Nanobody design against a bacterial rhodanese domain-containing protein

Target, a rhodanese domain-containing protein from bacteria (possibly a single domain of it): MGVMDYFKTVPTMSAEDVRRLIAEKHPDEYNLVDVRQPTEYAREHIPGANLIPMAELKDRLHEIDPEKPTIVY

Starting binder, a 122-residue nanobody (VHH): QVQLQESGGGLVQAGDSLRLSCTTSGSTSSINEMGWFRQAPGEEREFGASITRGGITNYADSVKGRFTISRDNAKNTVYLQMNSLKAEDTAVYYCAASRFLFARSDELYSYWGQGTQVTVSS

The two are predicted to dock like this:
């Protein structure tokens, strides 16, 4: 990925990209799950996001409200 | 129990277009995103494109501008329109389904099709 070629363009879904995509949605309409590592979450994360690292997600699905769509980043 | 069936693969020449289809069946109410991944010989499977239940699309940089993902909810079918094909697009293309939104890692996709071969010759 050539960052210099497209200054600050991020091709993967970042926290900033997720914030822009959900900006018009009510928080009660979705679950927001941060699947990154705990150190990344502690450094910064979207307010309201629950941390469930990728490797733990399948074992921790019960922590997510099944009645809402779940957004991961 | 979700079943995915790809179709539309084949042999084409560079510069040609090809449309892949993926039909879903079974207990689809939990599916919130559909994606296409591809795997070339000797390489890891890579994300290509995805579309959420609500129609939001996402693309890998390598295919952005050339591939278009779309869906027809009435037919439970997702399409990948591939234009301006190049030899490096040669791969097995897999349709996949996720209960999550904005899933770009194959680890987040729970259901997979059998794959369809796309071969682009010069």
């Amino acid at each position: 990925m050539g960052v210099m070629d497209y200054f600050k363009t991020v091709p993967t879904m970042s926290a900033e990209d997720v914030r822009r995509l959900i900006a018009e949605k009510h928080p009660d309409e979705y679950n927001l799950v941060d699947v990154r590592q705990p150190t990344e979450y502690a450094r910064e994360h979207i307010p309201g996001a629950n941390l469930i690292p990728m490797a733990e997600l399948k074992d921790r699905l019960h922590e997510i409200d099944p009645e809402k769509p779940t957004i991961v980043y | 129990q979700v079943q995915l069936q790809e179709s539309g693969g084949g042999l084409v020449q560079a510069g040609d277009s090809l449309r892949l289809s993926c039909t879903t069946s079974g207990s689809t109410s939990s599916i919130n995103e559909m994606g296409w991944f591809r795997q070339a010989p000797g390489e890891e499977r890579e994300f290509g494109a995805s579309i959420t239940r609500g129609g939001i699309t996402n693309y890998a940089d390598s295919v952005k501008g050339r591939f278009t993902i779309s869906r027809d909810n009435a037919k439970n079918t997702v399409y990948l329109q591939m234009n301006s094909l190049k030899a490096e697009d040669t791969a097995v293309y897999y349709c996949a389904a996720s209960r999550f939104l904005f899933a770009r890692s194959d680890e987040l996709y729970s259901y997979w099709g059998q794959g369809t071969q796309v071969t682009v010759s010069s």

The site on the target comprised a strand (Thr70, Ile71, Val72, Tyr73), two groups of helical residues (Ser14, Asp17, Val18, Arg20 and Leu21; Met54, Leu57 and Leu61) and the loop residues Lys25, Pro66 and Pro69. Numbering runs sequentially along each chain and follows no antibody scheme. All structures and effects on binding described here came from computational prediction, not from experiments. Each design was made from the best one so far, called the parent. The first parent was the starting nanobody, which could not be placed on the target with confidence.

With R104Q on the binder, predicted affinity decreased relative to the parent. The mutation replaced a positive charge in CDR3 with a neutral amide. Neither version had a dependable pose, so no contact could explain the loss, and Arg104 stayed.

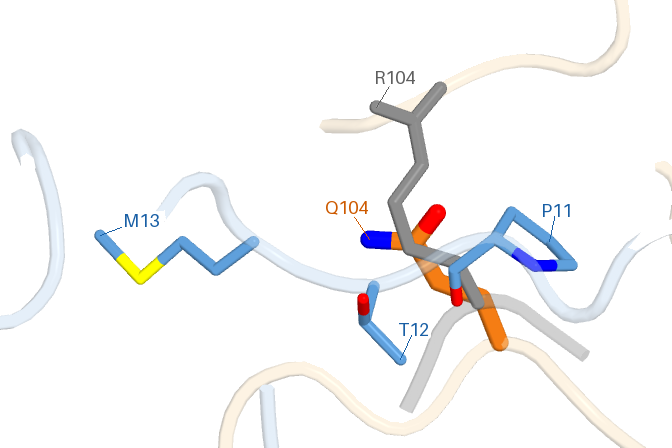
R104Q near target Pro11, Thr12 and Met13, with the old side chain in gray, the new one in orange and target residues in blue. Dashes in these pictures mark polar contacts in a single prediction; the text counts only contacts that most of the models share.

Introduced into the parent, L101Y produced essentially no net change in predicted binding. An aromatic ring in place of this CDR3 leucine left the binder's placement as uncertain as before, and the mutation was not kept.

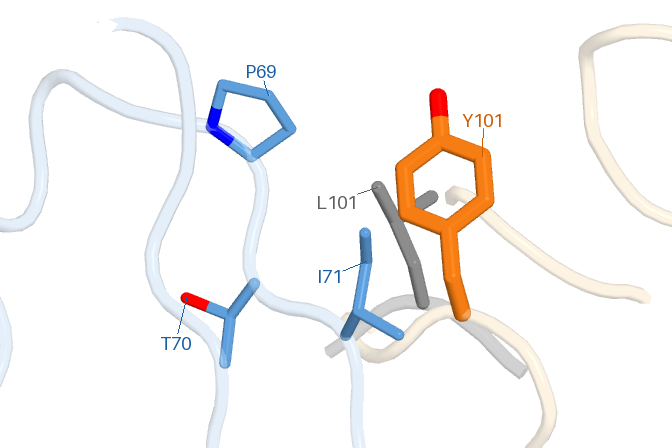
L101Y with target Pro69, Thr70 and Ile71.

The L101I/A103S design was compared with the parent, and its predicted binding was judged worse. It put a beta-branched side chain at CDR3 position 101 and added a hydroxyl at 103. The pose remained unresolved, and the loss could not be assigned to either mutation.

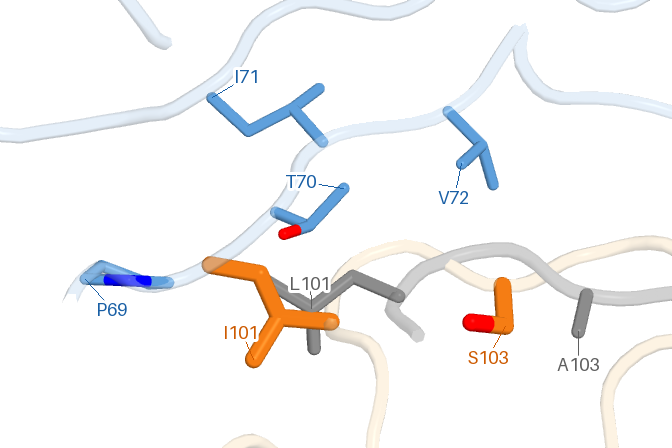
L101I/A103S with target Pro69, Thr70, Ile71 and Val72.

Within the binder, F100L/A103F decreased the computed affinity for the target. The pair removed an aromatic ring from one CDR3 position and added one three residues along. No reliable interface emerged to show why this was unfavorable, and the parent was retained.

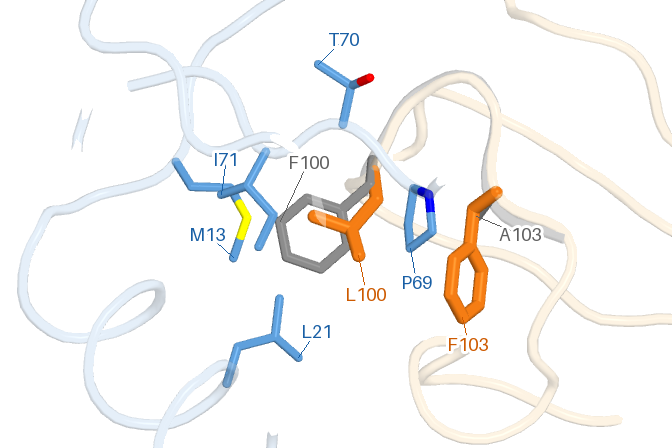
F100L/A103F, with the old binder laid onto the new pose, near target Met13, Leu21, Thr70 and Ile71.

With F102I/S105G/E107D, modelled affinity fell relative to the parent. All three mutations made CDR3 side chains smaller, and glycine generally loosens a loop. Whether either effect mattered was unknown, since the binder still had no settled position.

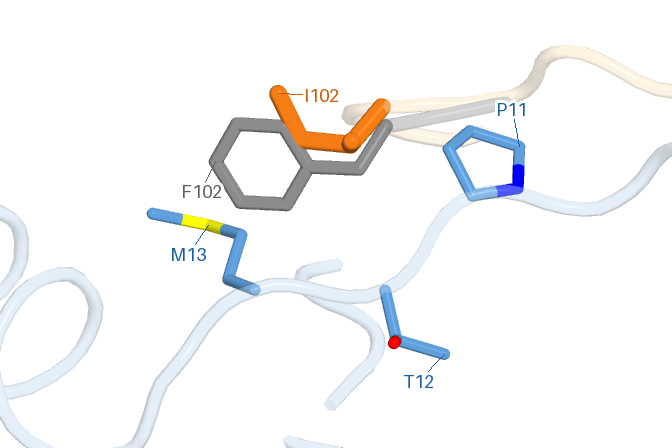
F102I, with the old binder laid onto the new pose, near target Pro11, Thr12 and Met13.

Introducing F102W/E107N produced a loss in predicted binding. Here the ring at CDR3 position 102 grew and the negative charge at 107 was removed. Again there were no trustworthy contacts to interpret, and the starting nanobody remained the parent.

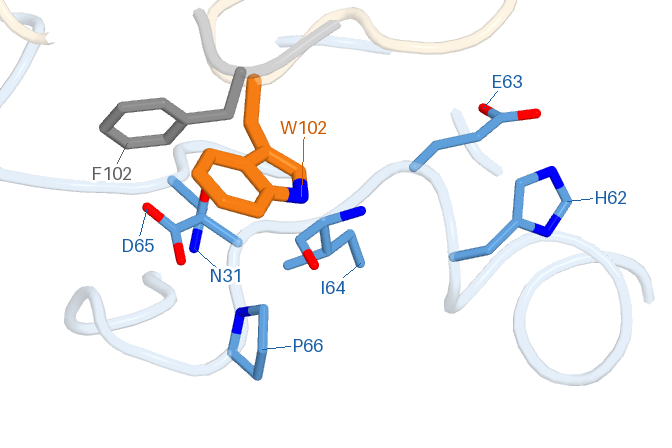
F102W, with the old binder laid onto the new pose, near target Asn31 and His62 through Pro66.

Set against the parent, S30R/L101I/F102N was predicted to bind far better. The nanobody now took a well-defined pose. In CDR3, Ile101 formed backbone-to-backbone hydrogen bonds with target Thr70 and Val72 and rested against target Ile71, while Asn102 hydrogen-bonded to the backbone of target Val72. Arg30, in CDR1, made no consistent contact.

This pattern suggested that CDR3 had paired with the edge of the target strand. Isoleucine favors an extended backbone, and asparagine offers a hydrogen-bonding amide that phenylalanine lacks. However, no mutation was tested alone, and L101I had already appeared in a losing pair, so the gain belonged to the set. All three were carried forward.

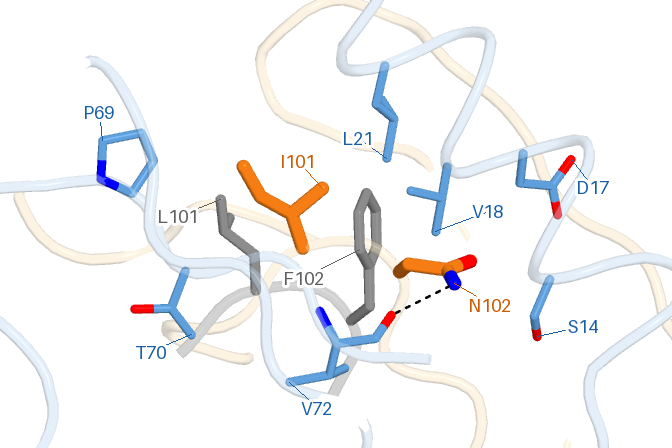
L101I/F102N with target Asp17, Val18, Leu21, Thr70 and Val72.

The N58L/S105K change increased the binder's predicted affinity. In CDR2, Asn58 had only grazed target Arg20, whereas Leu58 lay against target Asp17. In CDR3, the marginal contact of Ser105 with target Met54 became proper packing by Lys105, plausibly through the long hydrocarbon part of the lysine. Binder Asn102 also gained contact with target Leu21. Closer packing on both helical parts of the site probably helped, though the share of each mutation was unknown. This design became the parent.

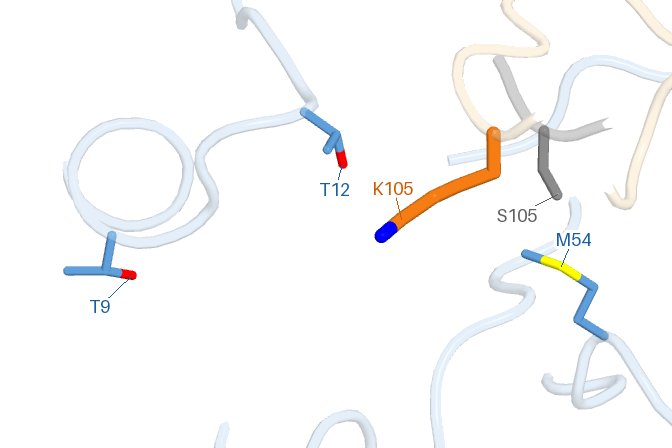
S105K with target Thr9, Thr12 and Met54.

With T57F/A103D/L108K on the binder, predicted affinity dropped far below the parent's. In the parent, CDR2 Thr57 made a backbone hydrogen bond to target Arg20, while in CDR3 Ala103 brushed target Val72 and Leu108 leaned on target Met54. The new design could no longer be placed reliably. Putting two charges beside nonpolar target residues was a likely cause, although the bulky Phe57 may also have contributed. None of the three was kept.

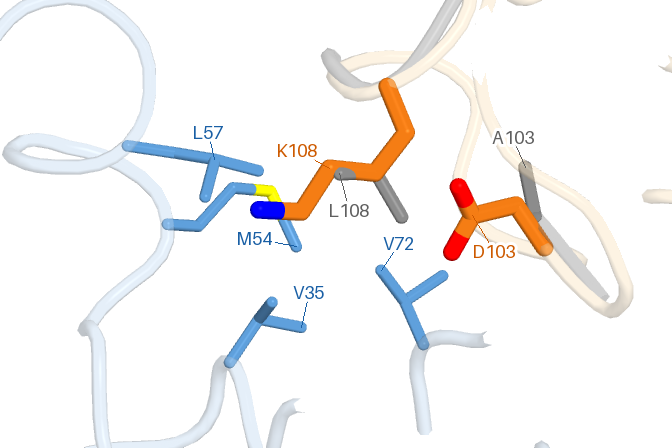
L108K/A103D, laid onto the earlier design's pose, with target Val35, Met54, Leu57 and Val72.

Introduced into the parent, N102G/R104A/K105S produced a loss in computed binding. Binder Asn102 had packed against target Met13 and Leu21 and hydrogen-bonded to the target Val72 backbone, but Gly102 only skimmed Met13 and Val72. Binder Arg104 had contacted target Thr12 and formed a salt bridge with target Asp17, whereas Ala104 sat against target Pro11. Binder Ser105 still reached target Met54.

The pose also shifted. Binder Phe47 and Leu58 picked up target Pro11, Leu58 also met target Thr12, and binder Ile101 lost its contact with target Leu21. The new packing apparently did not make up for the missing hydrogen bond and salt bridge, and the parent stood.

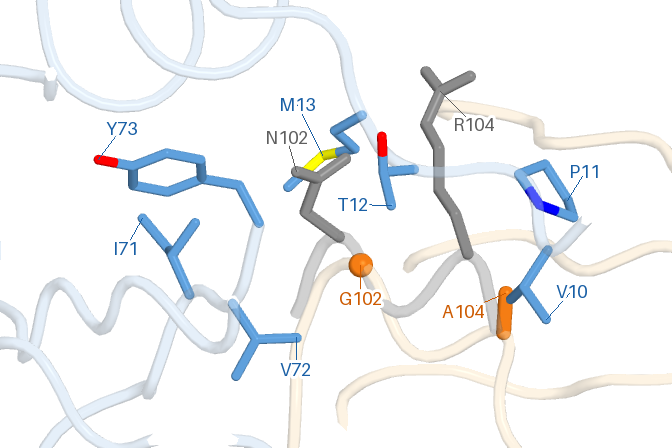
N102G/R104A with target Pro11, Thr12, Met13 and Val72.

The I56W/L58F/E107K design was judged worse than the parent in predicted binding. In CDR2, Trp56 covered target Arg20 and Leu21 just as Ile56 had, and position 58 moved from target Asp17 to Leu21. In CDR3, Lys107 packed against target Met54, which Glu107 had scarcely reached. These contacts did not explain the loss, but they showed that larger side chains and added contact need not improve a design.

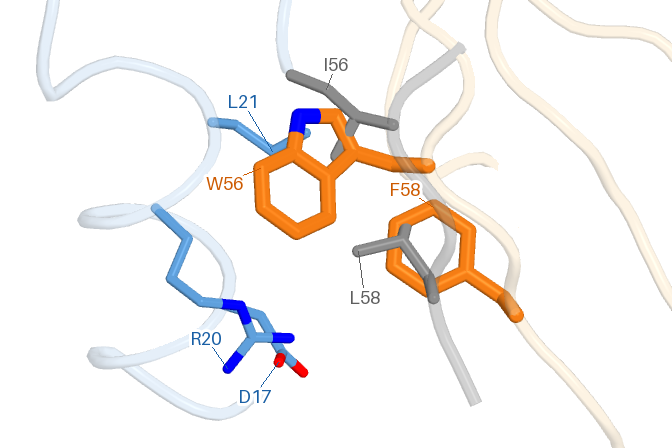
I56W/L58F with target Asp17, Arg20 and Leu21.

Within the binder, L108R sharply decreased the expected affinity. Leu108 had packed against target Met54, and with arginine in its place the complex lost its defined pose. This single mutation isolated position 108 and suggested that a charged group is poorly tolerated on that nonpolar surface. It also made L108K a plausible contributor to the earlier loss with T57F/A103D/L108K. The leucine stayed.

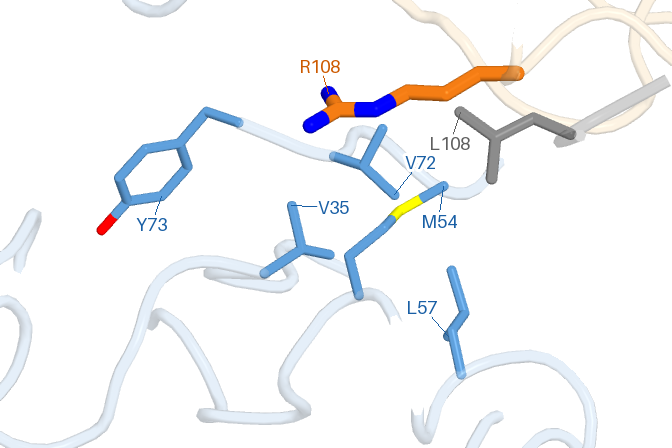
L108R with target Val35, Met54, Leu57, Val72 and Tyr73.

With R99Y/L108F, modelled affinity decreased greatly relative to the parent. In CDR3, Arg99 had lightly touched target Leu61, and Tyr99 found no lasting partner. Binder Phe108 reached target Val35, Leu57 and Val72 in addition to Met54, so the contacts alone did not account for the result. The ring may have fitted less comfortably than leucine, or Arg99 may have mattered more than its light contact implied. Both mutations were dropped.

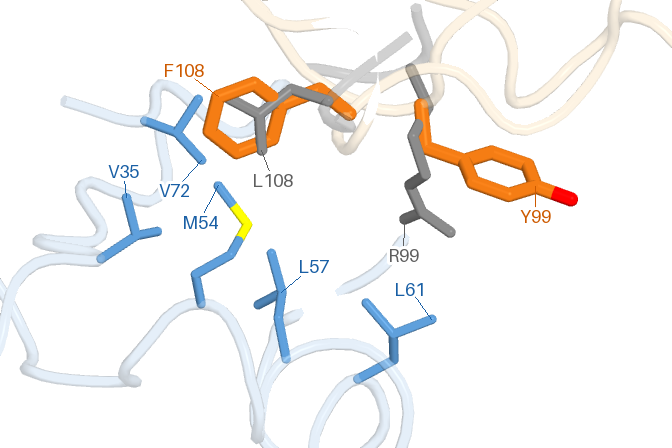
L108F/R99Y with target Val35, Met54, Leu57, Leu61 and Val72.

Introducing I56L/R99Y/A103V produced a large loss in predicted binding. Binder Leu56 kept the contact with target Leu21 but lost the one Ile56 had made with target Arg20. Binder Val103, like the alanine before it, only brushed target Val72, and Tyr99 again gave up the touch on target Leu61. R99Y was now common to two large losses, which cast suspicion on it without isolating it. The parent was unchanged.

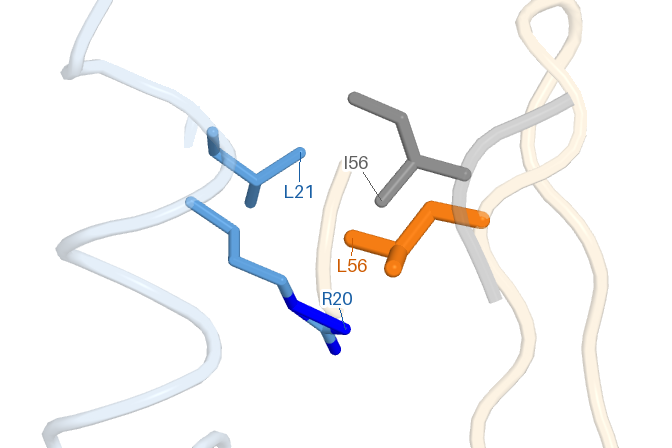
I56L with target Arg20 and Leu21.

Compared with the parent, R30L/A103F was predicted to bind far worse. Binder Arg30 and Ala103 had made only glancing contacts in the parent, with target Pro66 and Val72 respectively, yet replacing them left no dependable pose. One reading was that position 103 has little room beside the target strand. Every design that enlarged Ala103 fared worse, although each also carried other mutations.

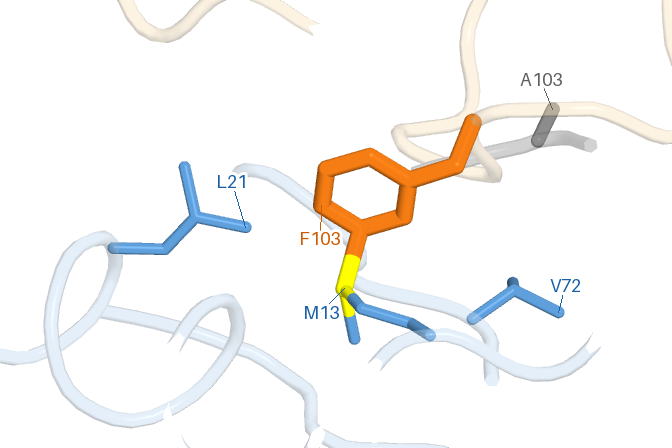
A103F with target Met13, Leu21 and Val72.

The G54D change increased the binder's computed affinity. Gly54, in CDR2, had made no stable contact, whereas Asp54 formed a salt bridge with target Lys25. As the only mutation, it could be credited with the gain, most likely because it supplied a complementary charge to a loop lysine at the edge of the site. This design became the parent.

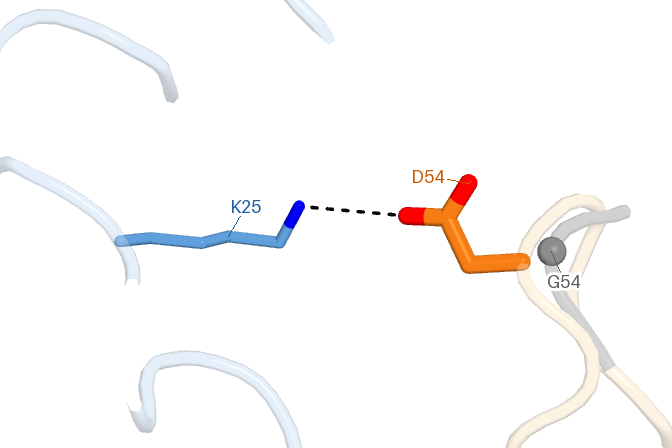
G54D with target Lys25.

With M34V on the binder, predicted affinity roughly matched the parent's. Neither methionine nor valine at this CDR1 position made a persistent contact with the target, which was consistent with the neutral outcome. Met34 was retained.

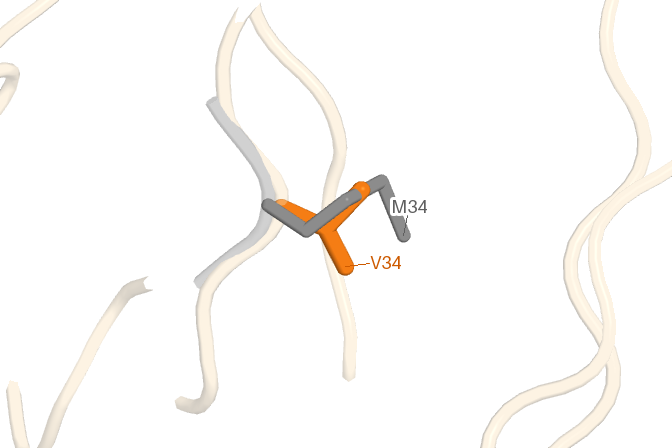
M34V, with no target residue close enough to be drawn.

The best design overall carried S30R/G54D/N58L/L101I/F102N/S105K. It had a confidently modelled interface and was predicted to bind far better than the starting nanobody.

Final binder: QVQLQESGGGLVQAGDSLRLSCTTSGSTSRINEMGWFRQAPGEEREFGASITRDGITLYADSVKGRFTISRDNAKNTVYLQMNSLKAEDTAVYYCAASRFINARKDELYSYWGQGTQVTVSS

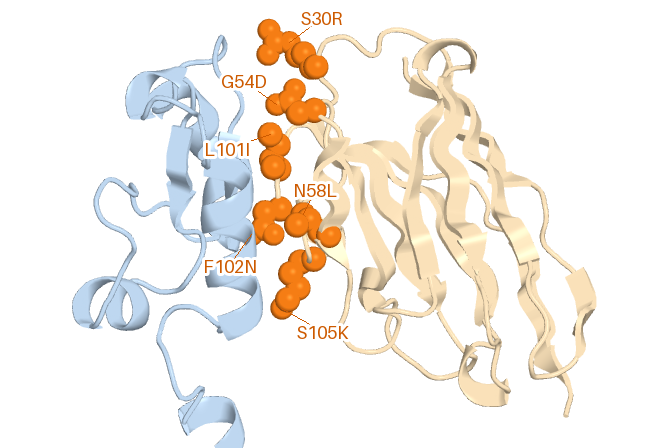
The whole final complex, with the target in pale blue, the binder in pale orange and the side chains that differ from the start as orange spheres.

The predictions favored a binder whose CDR3 ran along the target strand. Binder Ile101 paired its backbone with target Thr70 and Val72 and packed against target Leu21 and Ile71, while the small polar Asn102 bonded to the target Val72 backbone and also touched Leu21. Next to them, the aromatic Phe100 of the binder covered target Leu57, Leu61, Thr70 and Val72, and binder Arg99 lay against Leu61. Target Met54 was met by the binder's aliphatic Leu108, together with the long side chains of Lys105 and Glu107.

Elsewhere the predictions favored matched charges, with binder Arg104 opposite target Asp17 and binder Asp54 opposite target Lys25. In CDR2, medium-sized aliphatic residues served well, with Ile56 on target Leu21 and Leu58 on target Asp17, flanking the backbone hydrogen bond from Thr57 to target Arg20. The clearest thing to avoid was a positive charge at binder position 108. With less certainty, because the mutations came in groups, the predictions also disfavored anything larger than alanine at 103, tyrosine at 99, aromatic rings at 56 to 58 or 108, and stripping back the side chains at 102 and 104.